The surface this minibinder covers on 2-dehydro-3-deoxygalactonokinase from Rhodobacterales centres on the exposed edge of a β-strand, flanked by helices and loops. It offers backbone groups for hydrogen bonding, hydrophobic side chains, and a few charges around the rim. Every structure here is a prediction, and every verdict on binding is computed from those structures, not measured.

Target sequence: MSWQGRISGSDGVWGDAQPDLVILVSGEASGADRVPARLIPESPRTGDNALMLPGLGGLSGRERLILIGFQALNPHWDGVAVVVGETAAHWVTLSAGEVIHAQGSLAPAMARALGAAEAAAQGLDEALDRPERLPLLLHDAATDGARLGALLGADVGATRTLWLGQQAVLVGSGPLAKGYIAALSAAHVPVTLTDSGALIQKGFAALAARWSPQAD

Starting binder: SEFDLDEYLKDSLFAIILPLDPDEGSDDEQIESFVRKYREYAEERGLELSEVHEYDGVVYKFFKEKQ

In silico complex, binder last:
Amino acid sequence: MSWQGRISGSDGVWGDAQPDLVILVSGEASGADRVPARLIPESPRTGDNALMLPGLGGLSGRERLILIGFQALNPHWDGVAVVVGETAAHWVTLSAGEVIHAQGSLAPAMARALGAAEAAAQGLDEALDRPERLPLLLHDAATDGARLGALLGADVGATRTLWLGQQAVLVGSGPLAKGYIAALSAAHVPVTLTDSGALIQKGFAALAARWSPQAD
Amino acid sequence: SEFDLDEYLKDSLFAIILPLDPDEGSDDEQIESFVRKYREYAEERGLELSEVHEYDGVVYKFFKEKQ
Repeated sequence: MSWQGRISGSDGVWGDAQPDLVILVSGEASGADRVPARLIPESPRTGDNALMLPGLGGLSGRERLILIGFQALNPHWDGVAVVVGETAAHWVTLSAGEVIHAQGSLAPAMARALGAAEAAAQGLDEALDRPERLPLLLHDAATDGARLGALLGADVGATRTLWLGQQAVLVGSGPLAKGYIAALSAAHVPVTLTDSGALIQKGFAALAARWSPQAD
Repeated sequence: SEFDLDEYLKDSLFAIILPLDPDEGSDDEQIESFVRKYREYAEERGLELSEVHEYDGVVYKFFKEKQ
């Protein structure tokens, strides 16, 4: 069965020009499924001659779709996902095809507000060990890199209960993603990195396979 | 320049990133072990291990669609 995928609020179109199945993914988090929930819904929402994927917890449908694409390439993968947006990073736990827990962080917005978003993170170890010291570490930081290191080290340190003994998938790019990689590596957490767009095609294909009638 | 992670990632679906362990064998032995393990991982999934790069004690393994 041929499919076409679209993300609400964007120009991108994936898949067949003349599809049997149309999948529309929400570009925003409003109307999201509540956590806990399956990453791929058992029954899709319907509307406007399309099957629809909403967001999940704090994740937009687009971000959910990226994780679906990742899971399609890594079946049986369990761990924590860190999804880095412009304003917030979302930490979600993945187990057996479900999102079990979700927590948002404003470290990205704080990095932008402090002018640290373009710098390479530096000196993150103390913030990782002692995230409660973040306001003090930010005051003492002499460089943008040290401020970014404090912010991302503290974010990873504060989420220790989510990643301890786990592996991570990180969705993001640029200095923020590099900073999260540095912090997670310092914590000895295995990290799989993807940028925000690379797995969209795989995500749509996985939805199409799941939601298509098998008796075609 | 040192290492352009974003540039490597442009042609990849994802990268698997693990630090070298200073308490394990030599850096080269660990990197060879990663290459062996993750080439097998890629074959099982219809992927190609396209690049392996070490930077600042961290090993990046990049994966793309098999041709």

The binder has 67 residues, and every residue named below with a higher number belongs to the target. In the starting model, the binder's first strand lies alongside the target's strand, with Ala15 and Ile17 making backbone hydrogen bonds to Leu193 and Val191. From the first helix, Leu5 and Leu9 lean on target Leu193, while Tyr41 and Arg45 of the second helix reach target Asn74 and Leu73.

Each round edits the reference, meaning the best design so far, and is compared with it.

## Round 1: positions 18 and 45

Given p.Leu18Thr and p.Arg45Ile, the variant is expected to fall short of the reference in binding the target. Leu18, on the first strand, rests against target Pro190, a contact the smaller threonine does not sustain. Isoleucine in the second helix cannot supply arginine's hydrogen bond to the Leu73 backbone. The binder also shifts, losing the Tyr41 bond to Asn74 among other changes. Both edits are dropped.

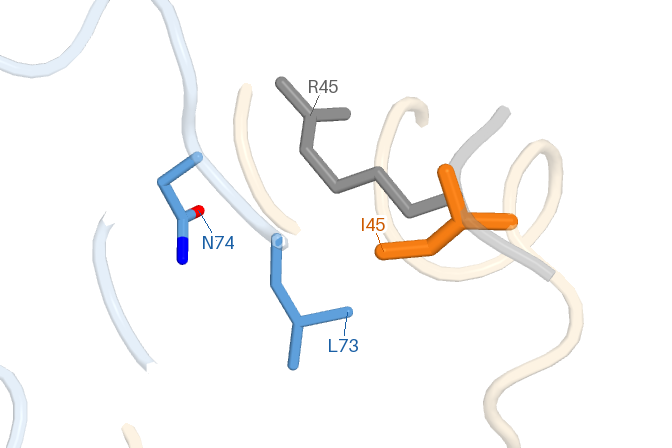
The p.Arg45Ile edit near target Leu73 and Asn74, with the old side chain gray, the new one orange and target residues blue. The close-ups each come from a single predicted structure, whose polar contacts are dashed; the text follows the consensus of the predictions, so the two can differ.

## Round 2: positions 7 and 47

The binder takes p.Glu7Lys and p.Leu47Ile, and predicted affinity rises relative to the reference. Position 7, in the first helix, has no lasting target contact either way, and loop residue 47 only grazes Leu73 before and after. Elsewhere, Asp6 gains a salt bridge to target Lys178 and Arg45 settles against Leu73, although Leu18 leaves Pro190. The benefit seems indirect and cannot be assigned to one edit. Both are carried forward.

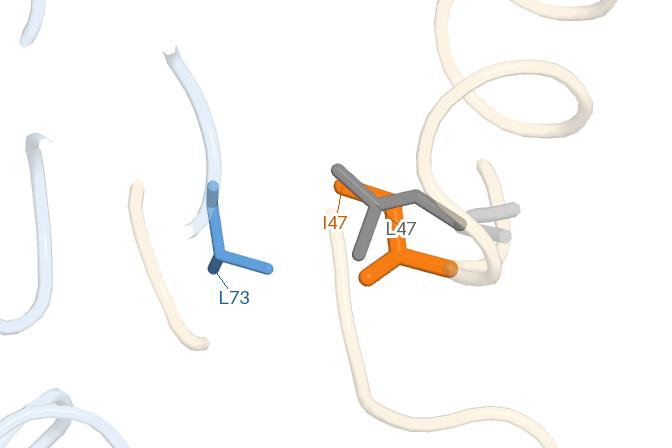
The p.Leu47Ile edit beside target Leu73.

## Round 3: positions 15 and 47

With p.Ala15Leu and p.Ile47Val in place, the target is predicted to be engaged far worse than by the reference. The model cannot place this variant reliably, so its contacts are unknown. Ala15 sits in the paired strand, bonded to the Leu193 backbone, where leucine may be awkward to fit. Valine shortens a loop residue at the fringe of the site. Neither is kept.

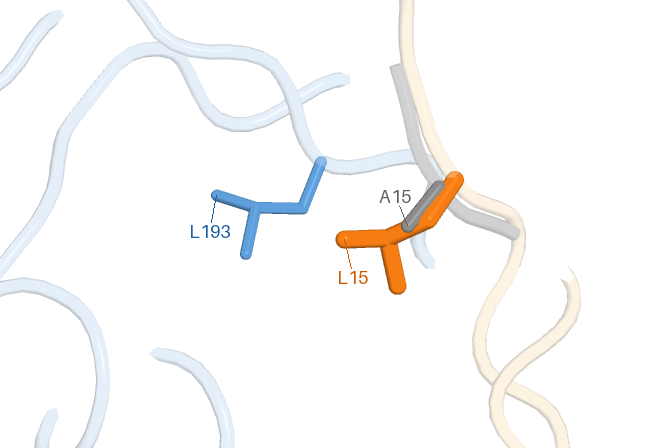
The p.Ala15Leu edit beside target Leu193.

## Round 4: positions 12 and 17

Next come p.Ser12Arg and p.Ile17Phe, and predicted binding worsens sharply, with no dependable arrangement of the two chains. In the reference, strand residue Ile17 bonds to the Val191 backbone and nestles against Ile181 and Leu193, a space that may not suit a rigid ring. Arginine also adds bulk and charge to a loop that only brushes Ala198. The reference stands.

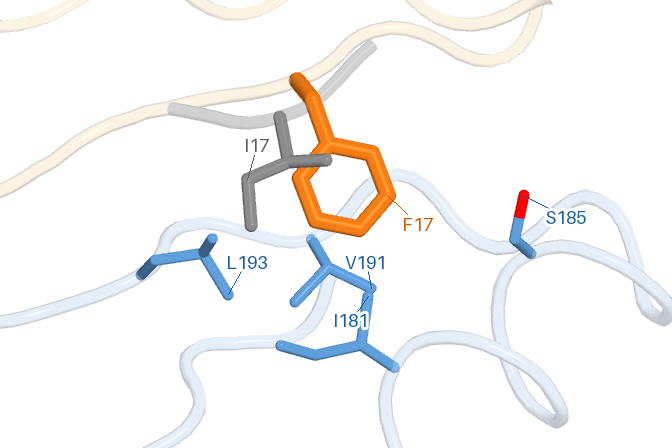
The p.Ile17Phe edit among target Ile181, Ser185, Val191 and Leu193.

## Round 5: positions 5 and 47

In this model, p.Leu5Ile and p.Ile47Val appear to leave the binder worse at binding the target. Leu5, in the first helix, lies against both Lys178 and Leu193. Isoleucine, which branches nearer the backbone, keeps only Leu193, and the neighbouring Asp6 salt bridge disappears. Val47 makes firmer contact with Leu73, so the helix is the likelier source of the loss. The pair is discarded.

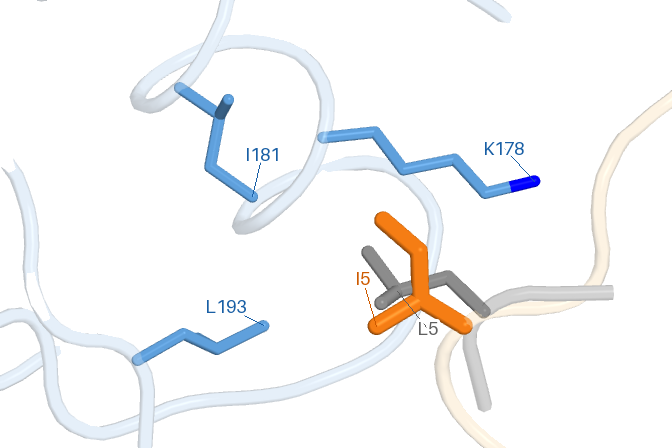
The p.Leu5Ile edit near target Lys178, Ile181 and Leu193.

## Round 6: positions 9 and 65

For the binder carrying p.Leu9Phe and p.Glu65Tyr, predicted association with the target is strongly disfavored relative to the reference. No trustworthy complex emerges. Leu9 fits from the first helix against target Leu193, Thr194 and Asp195, where phenylalanine may be too bulky. In the terminal loop, tyrosine removes the charge that pairs Glu65 with Lys202. Either could be responsible, and neither is retained.

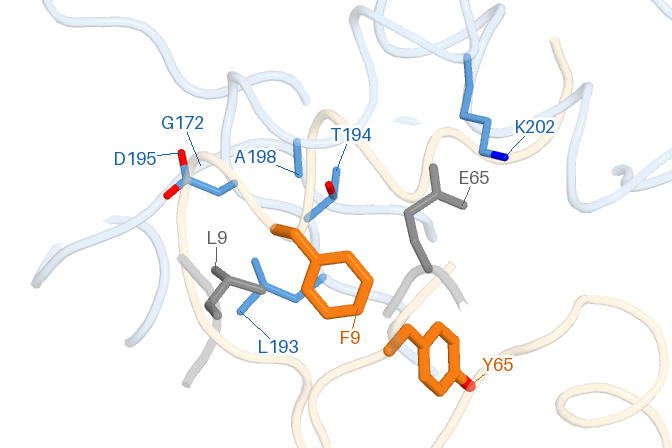
The p.Leu9Phe and p.Glu65Tyr edits, laid onto the earlier design's pose, with target Leu193, Thr194, Asp195 and Lys202.

## Round 7: positions 15 and 58

Given p.Ala15Val and p.Val58Leu, the variant is expected to surpass the reference in binding the target. Val15 keeps the backbone bond to Leu193 and adds side-chain contact with it, and valine's branched shape suits a β-strand. On the third strand, Leu58 reaches Ser185, which the shorter valine did not steadily touch. Leu18 regains Pro190, while Ile17 gives up Leu193. Both edits plausibly fill space at the interface, and together they enter the reference.

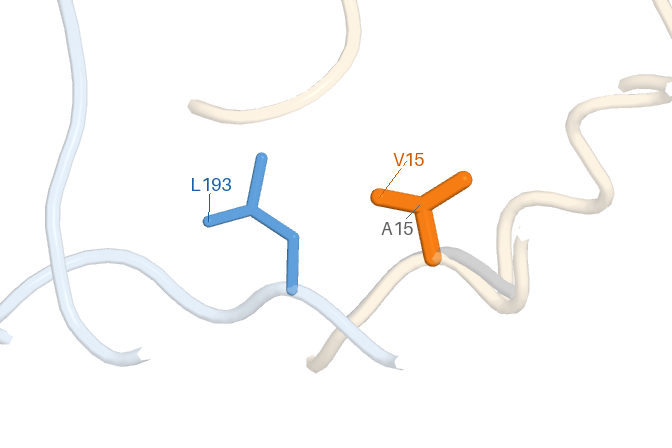
The p.Ala15Val edit beside target Leu193.

## Round 8: positions 13 and 58

The binder takes p.Leu13His and p.Leu58Tyr, and predicted affinity falls far below that of the reference. Its placement becomes uncertain. Leu13, on the first strand, makes a backbone hydrogen bond to Thr194 and lies against Leu199, a hydrophobic partner that polar histidine probably suits less well. Tyrosine may also crowd Ser185, which Leu58 already reaches. Both edits are set aside.

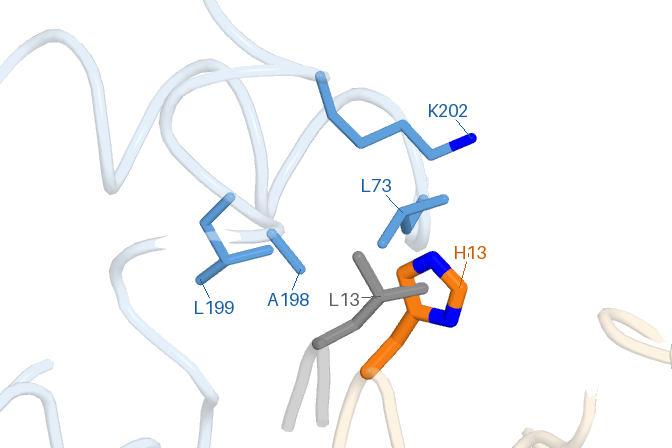
The p.Leu13His edit near target Leu73, Ala198, Leu199 and Lys202.

## Round 9: positions 15 and 17

With p.Val15Leu and p.Ile17Leu in place, the target is predicted to be engaged far worse than by the reference. Both strand residues keep their backbone bonds, and Leu15 still touches Leu193. Leu17 holds Ile181 but loses side-chain contact with Val191, and Leu9 leaves Asp195. These modest changes hardly explain so large a drop. Leucine favors strands less than valine or isoleucine does, which may contribute. The reference is unchanged.

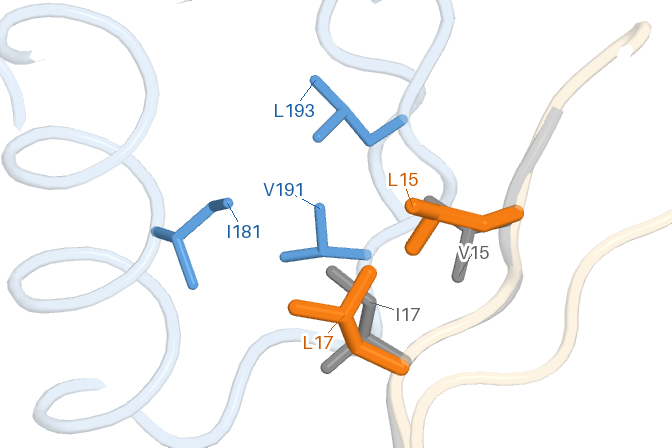
The p.Val15Leu and p.Ile17Leu edits against target Ile181, Val191 and Leu193.

## Round 10: positions 10 and 16

Here the edits are p.Lys10His and p.Ile16Tyr, and predicted binding worsens. In the first helix, histidine loses lysine's glancing contact with target Asp195 and most of its positive charge. On the first strand, Tyr16 keeps isoleucine's contact with Thr192 and adds Val191. The contacts offer no clear cause, but they show that touching more of the target need not help. Neither edit stays.

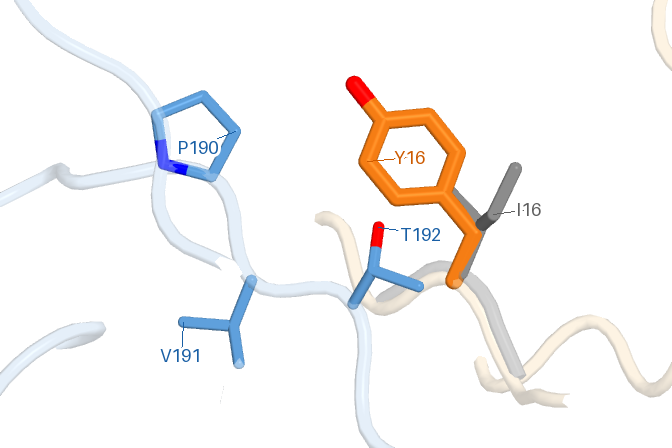
The p.Ile16Tyr edit near target Pro190, Val191 and Thr192.

## Round 11: positions 13 and 65

In this model, p.Leu13Met and p.Glu65Ile appear to leave the binder much worse at binding the target, and without a reliable position on it. Methionine is hydrophobic, but more flexible than the leucine that meets Leu199. Isoleucine cannot form the Glu65 salt bridge to Lys202. As in round 6, losing that charge accompanies a large drop, though again alongside another edit. Both are dropped.

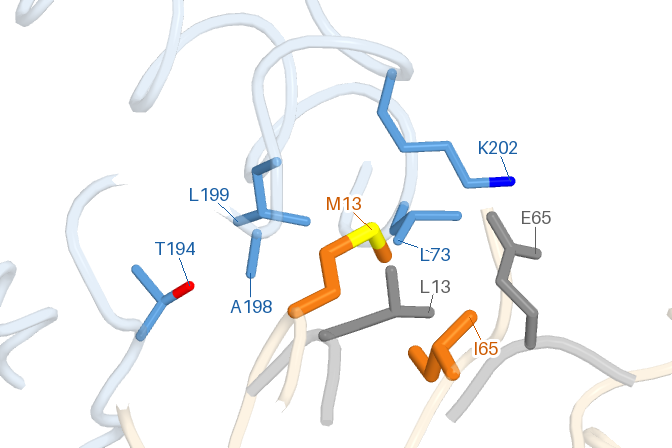
The p.Leu13Met and p.Glu65Ile edits, laid onto the earlier design's pose, with target Thr194, Leu199 and Lys202.

## Round 12: positions 5 and 18

For the binder carrying p.Leu5Met and p.Leu18Tyr, predicted association is disfavored relative to the reference. The longer Met5 keeps Lys178 and Leu193 and adds Ile181. Tyr18 lets go of Pro190, which binder Gln30 and Phe34 now touch. Meanwhile the Asp6 salt bridge breaks, Leu13 leaves Leu199 and Phe14 leaves Leu73. These losses seem to outweigh the new contacts, and the edits are not adopted.

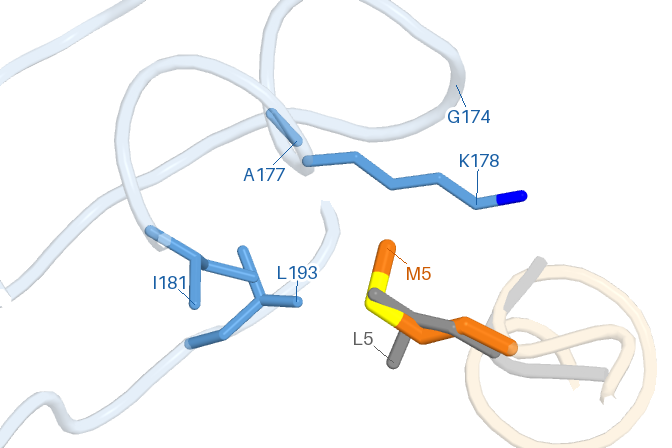
The p.Leu5Met edit near target Ala177, Lys178, Ile181 and Leu193.

## Round 13: positions 5 and 17

Given p.Leu5Trp and p.Ile17Val, the variant is expected to fall far short of the reference. The large tryptophan extends its reach to Ala177 and Ile181, while the shorter Val17 keeps its backbone bond but loses side-chain contact with Val191. Phe14 leaves Thr194, and Leu18 leaves Pro190. As with the other replacements of Leu5, the Asp6 salt bridge disappears, suggesting that leucine helps seat this helix. The reference remains.

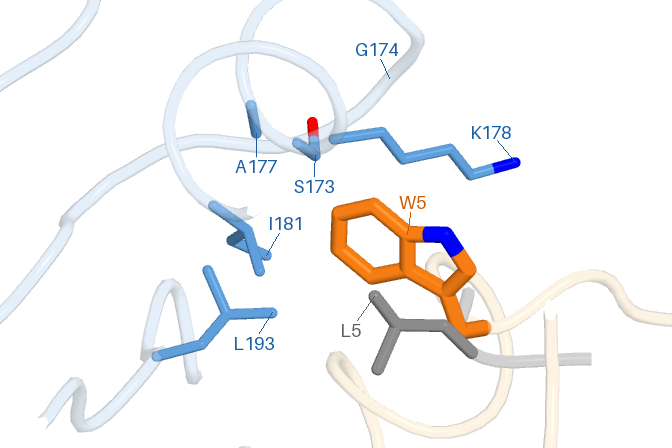
The p.Leu5Trp edit near target Ala177, Lys178, Ile181 and Leu193.

## Round 14: positions 6 and 12

The binder takes p.Asp6Thr and p.Ser12Val, and predicted affinity decreases relative to the reference. Asp6, in the first helix, both bonds to the Gly174 backbone and pairs with Lys178, whereas uncharged threonine does neither. Loop residue Val12 gains a backbone bond to Ser196, and Leu13 and Phe14 find new partners, but Leu5 and Leu9 lose some of theirs. The helix probably loses a polar anchor. Neither edit is kept.

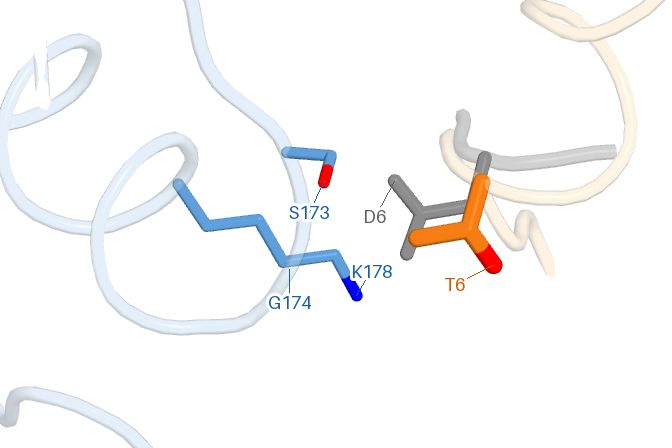
The p.Asp6Thr edit near target Ser173, Gly174 and Lys178.

## Round 15: positions 9 and 13

With p.Leu9Trp and p.Leu13Ser in place, predicted engagement of the target is far poorer than for the reference, and no convincing complex forms in the model. Tryptophan may overfill the space by Leu193, as phenylalanine may have in round 6. Small, polar serine offers Leu199 little hydrophobic surface. The two effects cannot be separated, and both leucines stay.

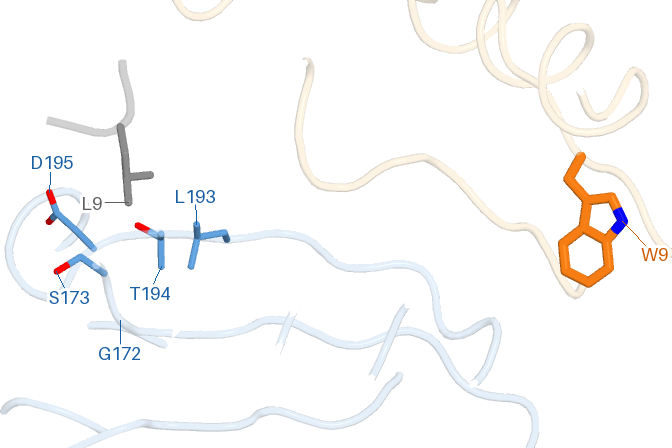
The p.Leu9Trp edit, laid onto the earlier design's pose, with target Leu193, Thr194 and Asp195.

## Round 16: positions 6 and 47

Now the edits are p.Asp6Glu and p.Ile47Glu, and predicted binding worsens greatly, with the binder's position left in doubt. Glutamate at position 6 keeps the charge, but its extra length may prevent it from meeting both Gly174 and Lys178. At position 47 it brings a charge close to hydrophobic Leu73. Both are discarded.

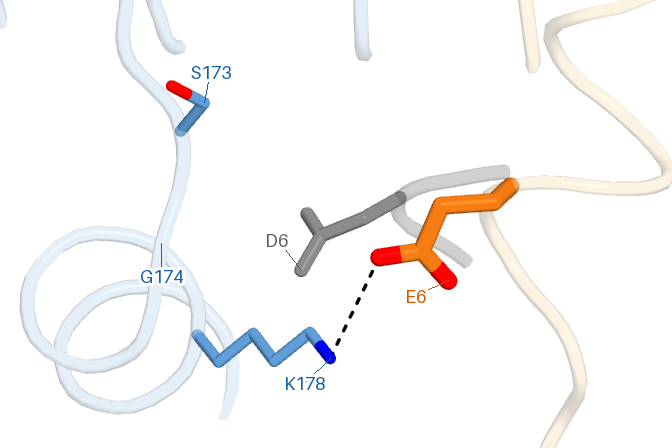
The p.Asp6Glu edit near target Ser173, Gly174 and Lys178.

## The resulting design

The best design overall comes from round 7 and carries p.Glu7Lys, p.Ala15Val, p.Leu47Ile and p.Val58Leu. It is predicted to bind far better than the starting binder, and its interface is modelled with confidence.

Final binder: SEFDLDKYLKDSLFVIILPLDPDEGSDDEQIESFVRKYREYAEERGIELSEVHEYDGLVYKFFKEKQ

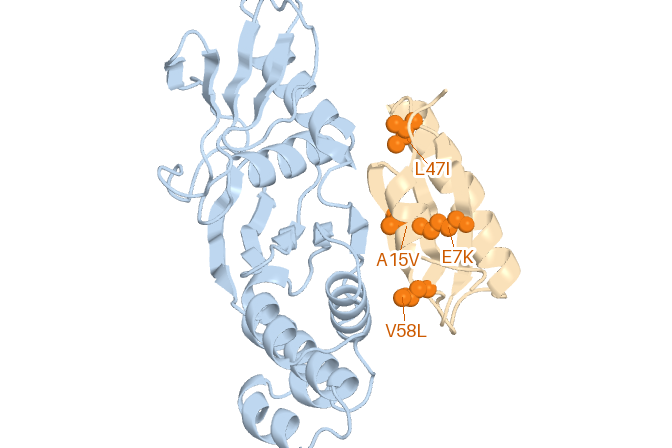
The whole final complex, with the target pale blue, the binder pale orange and side chains that differ from the start as orange spheres.

## What the predictions favor

Because edits come in pairs, preferences at single positions are inferences. At the centre, the predictions favor a binder strand hydrogen bonded along target Val191 to Thr194, with β-branched Val15, Ile16 and Ile17. Around these, Leu13 covers target Leu199, Phe14 spans Leu73, Thr192 and Thr194, and Leu18 meets Pro190. Medium-sized aliphatic side chains suit the neighbouring surface: Leu5 and Leu9 against Leu193, and Leu58 against Ser185.

At the rim, the models favor a short acid at position 6 for target Gly174 and Lys178, an acid at 65 for Lys202, and hydrogen bonds from Tyr41 and Arg45 to Asn74 and the Leu73 backbone.

The changes to avoid are aromatic rings in place of the aliphatic interface residues, leucine at 15, any of the tested replacements for Leu13, and removal of the rim charges. Even conservative swaps at 5 and 17 accompany weaker predicted binding, so a close fit appears to matter more here than added bulk.